# Substitutions in an antibody Fv against a CRM domain-containing protein

The target is a CRM domain-containing protein from Methanosarcinaceae: MEKEKLYQLRSDASKISPILNIGKNGVTETLIEELNKQIKANRLVKVKVLKSAEEGKDLKTIADELAEATRSTLIDVRGRTVVLYR

The starting Fv, with its heavy chain (HC) and light chain (LC) each numbered sequentially, is: VH: QVELVQSGAEVKKPGESLKISCKGSGYDENEYLIGWVRQAPGKGLEWMGIILIRYLVTRYSPSFQGQVTISADKSISTAYLQWSSLKASDTAMYYCATRRPGQSGLDYWGQGTLVTVSS VL: DIALTQPASVSGSPGQSITISCTGTSSDVGDLDGVSWYQQHPGKAPKLMIYDVSKRPSGVSNRFSGSKSGNTASLTISGLQAEDEADYYCSSLNRFTRITVFGGGTKLTVL

In silico complex, binder last:
């Protein structure tokens, strides 16, 4: 991904709110199904990762799982949020 | 302990199809990805692609997109690499290997499957 | 895609330290955040020696270390031993795109 496109997508992401929360159940099939629907509809989506989801996994690992499971590009990880693009 | 066992060596002719397998044990398949790596005789390693078995999500190297199919059967913890029409240039050793989310590197490797394609 | 350039060969004597370089040709974001190194003896599967630039898997000797500076990752083998004679590959996993690339490999000879 080119730097200019990545930075534009991060700028766009600052203007959107999280559409899903990941809680203590972590990354689940139901979550991925809904996330795929949101990514298909909006292309750029933000997910909030609650502290309870980090039991045994850090935010970086959860973000990588989300990107792999949705075959999306990981745009940003900050402020306990993960931004995905497809 | 994680173990990957690959199917046996294959001797094929150009134009034939082939499906080779990589059976895993000792891991939670929901937490691992399985990658495929090619090594032509006397040559280096080439990353072909990867599959997240839990969701059957694949990602291919641009060099191999459309050239092979990566798939899996979750019920028997087995990943596959498949050709619809082999070429002599497909002669190589094929490895499967695991990767964990959140870190780089292919940490556990199968023993390799030698595929020889010749007339 | 990034291309990873390694020297074709390096050599050293027992007890010496040697370094193998892995230089990227692209400035894509995230390309050198996920560098790993593999050792391969003839007829054997590769073995992971270093991941995440500088971390060693359990069971890998602390004689092997990894580092990065700028657009170059390095594998250093200290106290060189005959069994270290092998091919060594670097690899990059781009954190954002999830694309993996291998370097061309380096043959290490122990004289």
């Amino acid at each position: 991904m080119e730097k200019e496109k990545l930075y534009q997508l991060r700028s766009d992401a600052s203007k959107i709110s999280p559409i899903l929360n990941i809680g203590k159940n972590g990354v689940t099939e139901t979550l991925i199904e809904e996330l795929n629907k949101q990514i298909k509809a909006n292309r750029l989506v933000k997910v909030k990762v609650l502290k309870s989801a980090e039991e045994g996994k850090d935010l970086k690992t959860i973000a990588d799982e989300l990107a792999e499971a949705t075959r999306s590009t990981l745009i940003d990880v900050r402020g306990r949020t993960v931004v995905l693009y497809r | 302990q994680v173990e990957l066992v690959q199917s046996g060596a294959e001797v094929k002719k150009p134009g034939e199809s082939l499906k080779i397998s990589c059976k895993g044990s000792g891991y939670d398949e929901n937490e691992y990805l399985i990658g495929w790596v090619r090594q032509a005789p006397g040559k280096g390693l080439e990353w072909m692609g990867i599959i997240l078995i839990r969701y059957l999500v694949t990602r291919y190297s641009p060099s191999f997109q459309g050239q092979v199919t990566i798939s899996a059967d979750k019920s028997i913890s087995t990943a596959y690499l498949q050709w619809s029409s082999l070429k002599a240039s497909d002669t190589a050793m094929y490895y499967c290997a695991t990767r964990r989310p959140g870190q780089s590197g292919l940490d556990y490797w199968g023993q390799g499957t030698l595929v020889t394609v010749s007339s | 895609d990034i291309a990873l350039t390694q020297p074709a060969s390096v050599s050293g004597s027992p007890g010496q330290s040697i370094t193998i370089s892995c230089t990227g040709t692209s400035s894509d974001v995230g390309d050198l955040d996920g560098v790993s190194w593999y050792q391969q003896h003839p007829g054997k599967a590769p073995k992971l020696m270093i991941y995440d630039v500088s971390k060693r898997p359990s069971g890998v000797s602390n004689r092997f270390s990894g580092s990065k500076s700028g657009n170059t990752a390095s594998l250093t083998i200290s106290g060189l031993q005959a069994e270290d004679e092998a091919d060594y590959y670097c690899s990059s996993l781009n954190r954002f795109t999830r694309i993996t690339v291998f370097g061309g490999g380096t043959k290490l000879t122990v004289l």

Every structure and every effect on binding described here comes from computation, not from experiment.

1. LC F96K replaces a CDR-L3 phenylalanine that lies against target L74 and shares a main-chain hydrogen bond with it. By the model's reckoning, the variant is a far weaker binder than the starting design, which remains the running best. The Fv can no longer be placed reliably on the target, so there are no new contacts to read. A flexible, charged lysine is probably a poor stand-in for a ring beside that leucine.

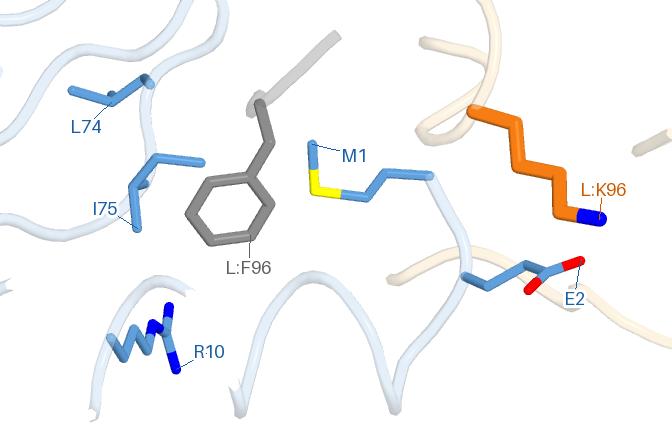
LC F96K laid onto the earlier design's pose, with the old side chain gray, the new one orange, and target M1, E2, R10, L74 and I75 blue. Only one of the repeated predictions is pictured each time, with dashes for its possible hydrogen bonds; the text follows the consensus of the predictions, so the two can differ.

2. LC F96Y adds a hydroxyl to the same ring beside target L74. If tested, this design should come out ahead of the running best, and the substitution is carried forward. The tyrosine keeps the packing and the main-chain bond at L74, reaches target L6 and hydrogen-bonds to target R10. Elsewhere, HC E31 gains a salt bridge to target K57. The likely advantage is that tyrosine preserves the aromatic surface while offering the arginine a polar partner.

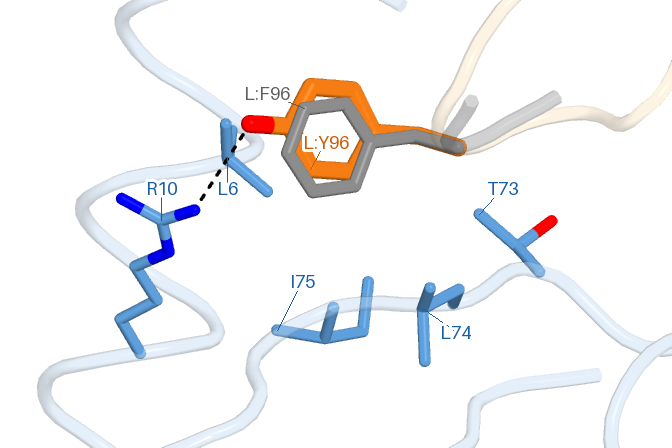
LC F96Y with target L6, R10, T73, L74 and I75.

3. HC V57Y enlarges a CDR-H2 valine that rests against target A69 and R71. With this substitution, the predicted complex is much weaker, and valine stays. The tyrosine retains those contacts, adds target I32 and hydrogen-bonds to target N36, but HC R54 loses its hold on the target's V27 backbone and E65 side chain. Accommodating the ring may shift the loop at a cost that the new contacts cannot repay.

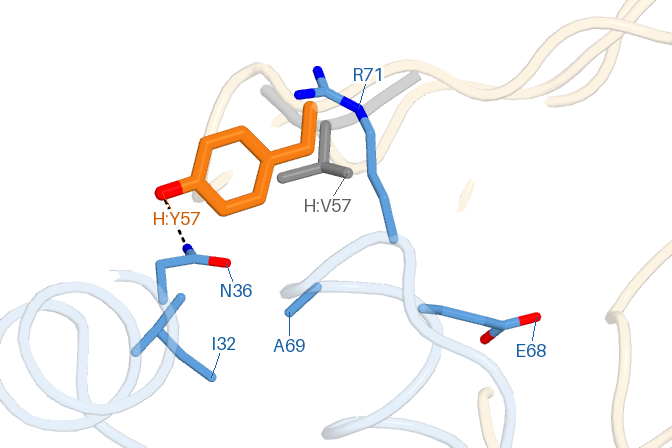
HC V57Y with target I32, N36, E68, A69 and R71.

4. HC Y55T shortens a CDR-H2 tyrosine that spreads over target T28, E29, I32 and A69 and hydrogen-bonds to the backbone of target V27. The resulting design is expected to be a far looser binder than the running best and is set aside. The model finds no dependable arrangement for the complex. Threonine is presumably too short to cover the patch that the ring spans.

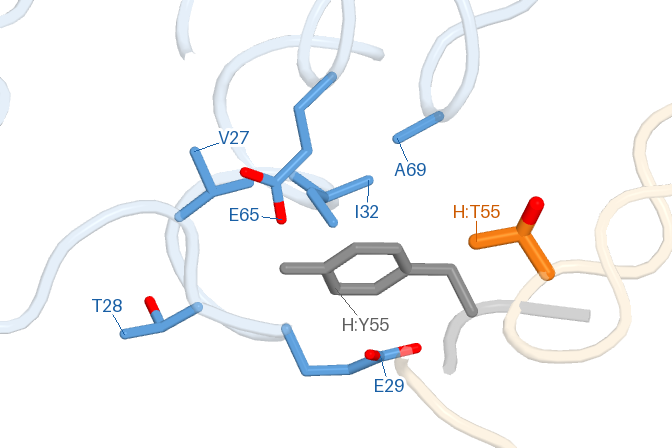
HC Y55T with target V27, T28, E29, I32, E65 and A69.

5. LC R98N changes a CDR-L3 arginine that runs along target D64, A67 and E68 and forms salt bridges with the acidic pair. On evaluation, this design is predicted to bind much more weakly than the running best, so arginine stays. The variant's position on the target is too uncertain to assign contacts. Asparagine gives up both charge and reach, and this design cannot separate them, though a short side chain would plausibly leave this face of the helix uncovered.

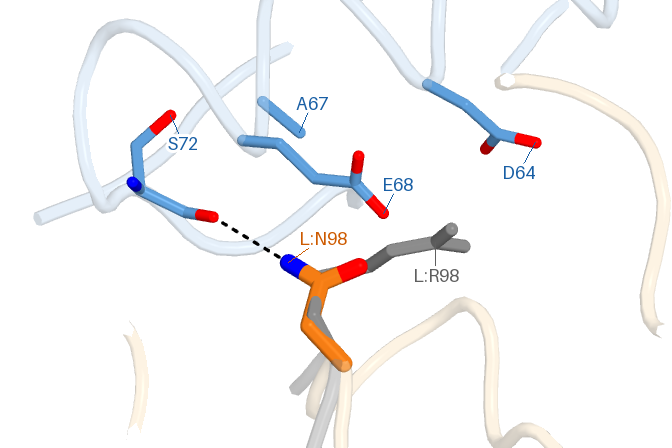
LC R98N with target D64, A67, E68 and S72.

6. HC P101L replaces a CDR-H3 proline in contact with target D64 and E65. Against the running best, the predicted advantage goes to the variant, and the leucine is carried forward. It touches only target E65, which HC Y55 now also contacts, while the salt bridge from HC E31 to target K57 disappears. These contacts do not readily explain the gain. Releasing proline's backbone constraint might let the loop settle more comfortably.

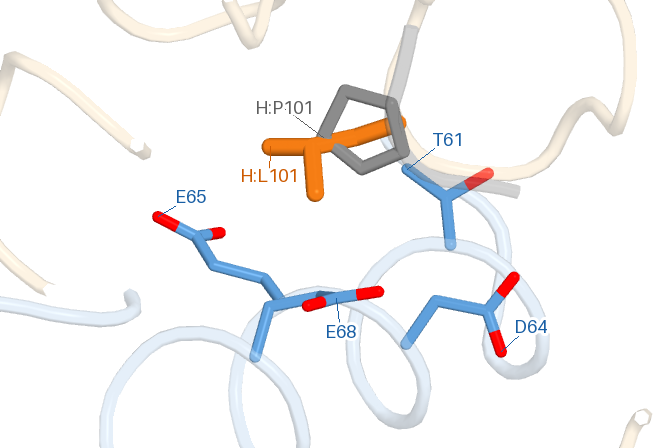
HC P101L with target T61, D64, E65 and E68.

7. HC R54L removes a CDR-H2 arginine that hydrogen-bonds to the backbone of target V27 and pairs with target E65, but also sits near the positive charge of target K57. The model rates the variant about as good a binder as the running best, which is retained. Leucine only grazes E65, and HC Y55 loses its packing there. The arginine's favorable interactions may be roughly offset by repulsion and the cost of shedding water.

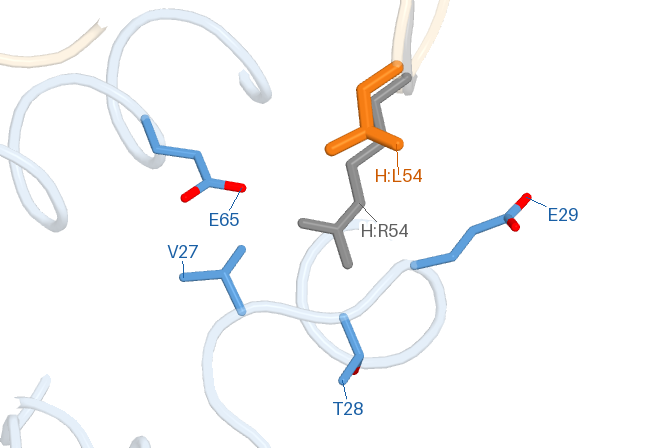
HC R54L with target V27, T28, E29 and E65.

8. HC R59Y exchanges a CDR-H2 arginine that forms a salt bridge with target E68, hydrogen-bonds to the target backbone at A67 and S72, and leans on target R71. Put to the test, this design should fall far behind the running best, and it is dropped. Tyrosine bonds to the target backbone at A67 and E68 and lies against E68 and R71, but cannot form the salt bridge. HC L33 comes away from target E68, and LC Y96, although now touching target T73, loses its hydrogen bonds to target R10 and L74. The arginine seems to help seat both chains.

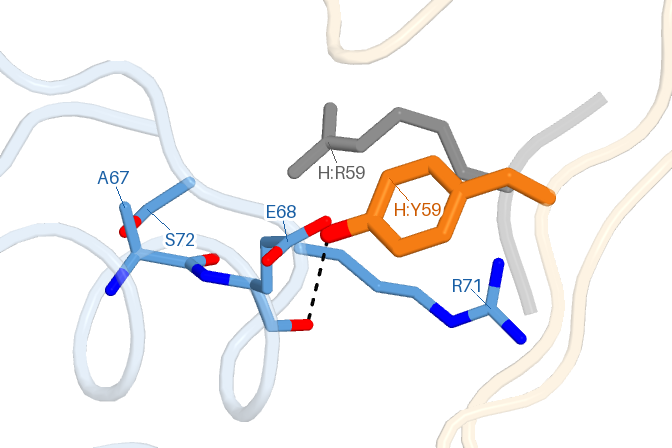
HC R59Y with target A67, E68, R71 and S72.

9. HC V57Y is now made in the design carrying HC L101, where the valine still contacts target A69 and R71. Once the tyrosine is introduced, the modelled complex is much weaker, and the running best stands. The ring again reaches target I32 and N36 and keeps A69, but leaves R71. HC N30 and HC T58 gain hydrogen bonds to target K57 and R71, respectively. HC R54 loses nothing this time, which points to bulk at HC position 57 as the shared problem.

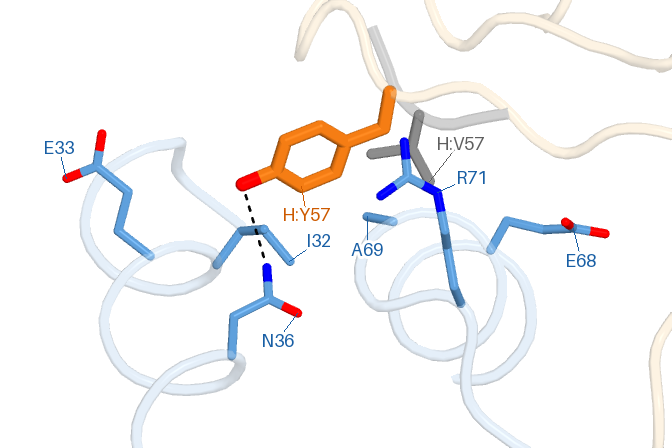
HC V57Y with target I32, E33, N36, E68, A69 and R71.

10. HC V57A trims that same valine beside target A69 and R71. The result is a design computed to bind more tightly than the running best, and the alanine is carried forward. It touches only A69, and the backbone of HC T58 loses its hydrogen bond to target R71. Lost contacts cannot by themselves account for an improvement. Taken with the tyrosine designs, however, the result suggests a tight spot where a small side chain lets the loop sit with less strain.

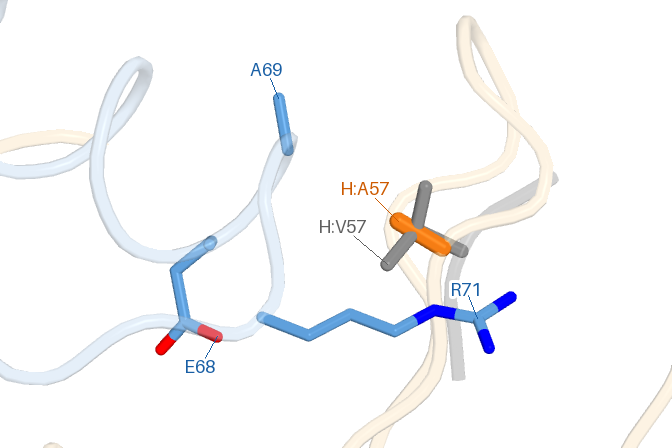
HC V57A with target E68, A69 and R71.

11. LC D28T alters a CDR-L1 aspartate that lies against target M1. In the calculation, this design binds about as strongly as the running best, so aspartate stays. Threonine makes only glancing contact with M1, while LC R98 picks up target A67. Chain ends are often mobile, and contact with the target's first residue probably contributes little.

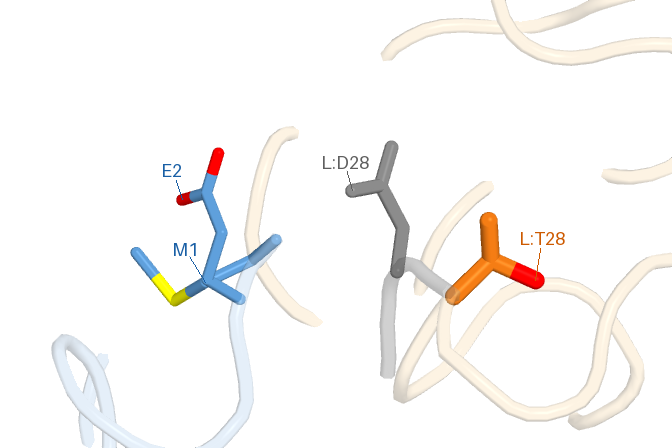
LC D28T with target M1 and E2.

12. HC G102S adds a side chain to a CDR-H3 glycine whose backbone hydrogen-bonds to target D64. The predicted binding comparison favors the running best, and glycine is kept. Serine makes no lasting contact with the target. HC R99 loses its salt bridge to target D64, HC L101 slides from D64 to E68, and LC D52 parts from target K60, although LC R98 gains packing against target D64 and A67. Glycine likely permits a close approach or a backbone conformation that serine disturbs.

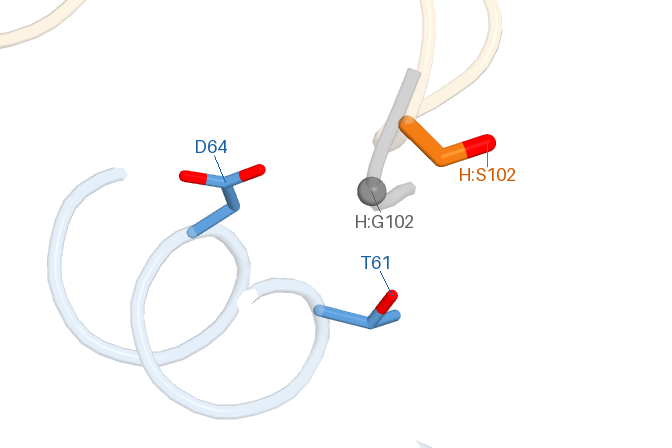
HC G102S with target T61 and D64.

13. HC R54E reverses the charge of the arginine that engages target V27 and E65 close to target K57. As the model has it, the variant is about as good a binder as the running best, which is unchanged. Glutamate finds no stable partner on the target. HC Y55 trades its hydrogen bond to target E65 for one to the V27 backbone and gains contact with target V27 and T28. With arginine, leucine and glutamate all comparable, HC position 54 appears to contribute little on balance.

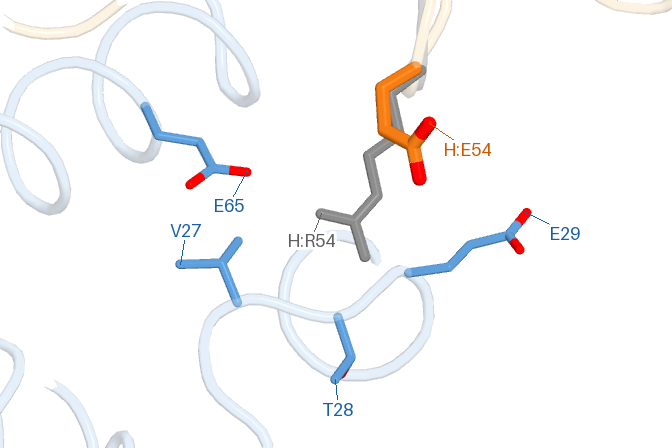
HC R54E with target V27, T28, E29 and E65.

14. LC V29F puts a ring in place of a CDR-L1 valine that touches target K3 and L6 and shares a main-chain hydrogen bond with target M1. If tested, it should come out roughly level with the running best, and it is not adopted. The phenylalanine has no persistent contact with the target. Losing the valine's interactions at no apparent cost suggests that this edge of the interface bears little load.

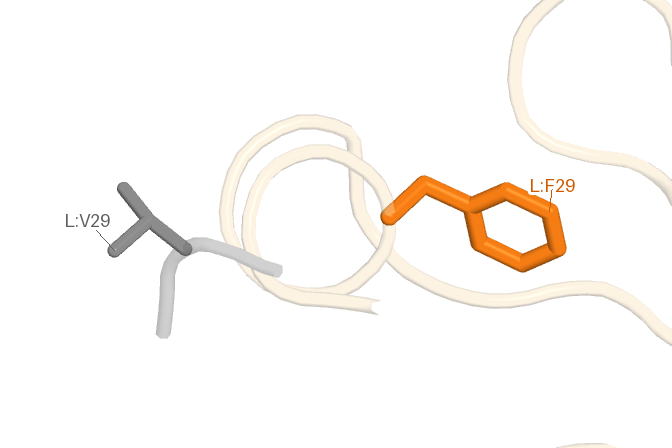
LC V29F, with the old binder laid onto the new pose.

15. LC R98Y replaces the arginine that, in the running best, pairs with target D64 and lies against target E68. When tyrosine is introduced, the predicted strength of the complex is essentially no different, and arginine stays. The tyrosine hydrogen-bonds to D64 and covers target D64, A67, E68 and L74, while LC D52 loses its salt bridge to target K60. Set beside the asparagine design, this implies that a large side chain with a polar tip can serve here without a positive charge.

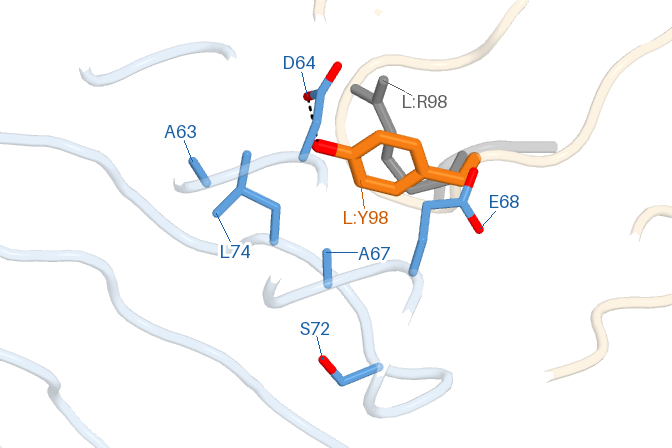
LC R98Y with target A63, D64, A67, E68, S72 and L74.

16. HC T58Q lengthens a CDR-H2 threonine that only brushes target R71. The resulting design is expected to be about as tight a binder as the running best and is not carried forward. Glutamine is just as marginal a neighbor of R71, so its extra length apparently finds nothing useful to engage.

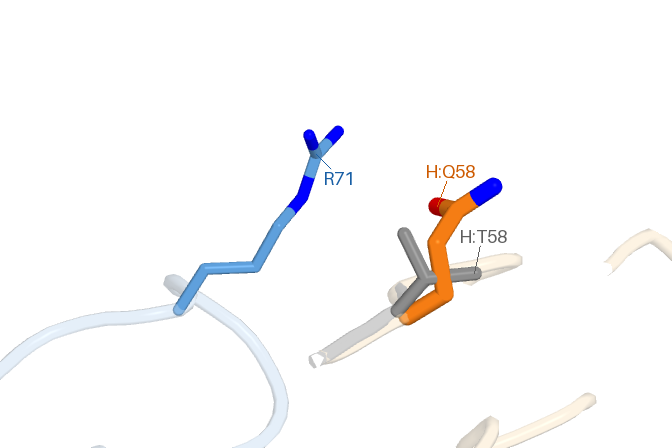
HC T58Q with target R71.

17. HC Y55F takes the hydroxyl from the tyrosine that covers target E29, I32, E65 and A69 and hydrogen-bonds to E65. On evaluation, this design is predicted to bind about as strongly as the running best, which keeps its tyrosine. Phenylalanine loses the hydrogen bond but preserves the packing and extends it to target V27 and T28. Together with the threonine design, this argues that the ring matters and the hydroxyl is dispensable.

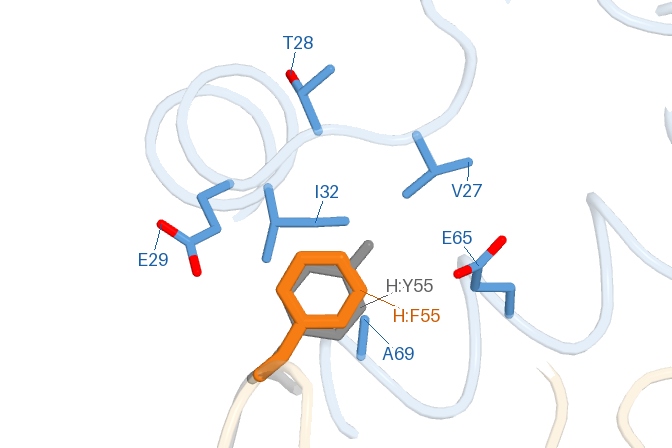
HC Y55F with target V27, T28, E29, I32, E65 and A69.

The best design overall is design 10, which combines LC F96Y, HC P101L and HC V57A. It is predicted to bind far better than the starting Fv, and its interface is modelled with confidence.

Its sequence is: VH: QVELVQSGAEVKKPGESLKISCKGSGYDENEYLIGWVRQAPGKGLEWMGIILIRYLATRYSPSFQGQVTISADKSISTAYLQWSSLKASDTAMYYCATRRLGQSGLDYWGQGTLVTVSS VL: DIALTQPASVSGSPGQSITISCTGTSSDVGDLDGVSWYQQHPGKAPKLMIYDVSKRPSGVSNRFSGSKSGNTASLTISGLQAEDEADYYCSSLNRYTRITVFGGGTKLTVL

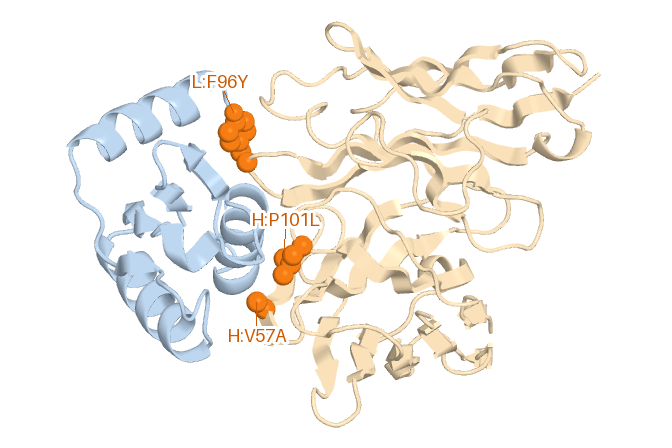
The whole final complex, with the target pale blue, the binder pale orange and the side chains that differ from the start as orange spheres.

The predictions favor a binder that covers the target's acidic helix face at D64, E65 and E68, with an aromatic ring on either flank. HC position 55 needs its ring against target I32 and A69, and either tyrosine or phenylalanine serves. LC position 96 does best with tyrosine, which bonds to the backbone of target L74 and reaches target L6 and R10. Between them, the predictions favor arginine at HC 59 for target E68 and the nearby backbone, and a large, polar-tipped side chain, arginine or tyrosine, at LC 98. In CDR-H3, they prefer leucine to proline at HC 101 and glycine to serine at HC 102. The neighboring HC R99 pairs with target D64 and E68, though no substitution probes it.

HC position 57 is best kept small, even though a bulky residue there makes additional contacts. The other changes to avoid are short polar residues at HC 55 or LC 98, lysine at LC 96 and tyrosine at HC 59. HC positions 54 and 58 and LC positions 28 and 29 accept the substitutions tried with little change in predicted binding.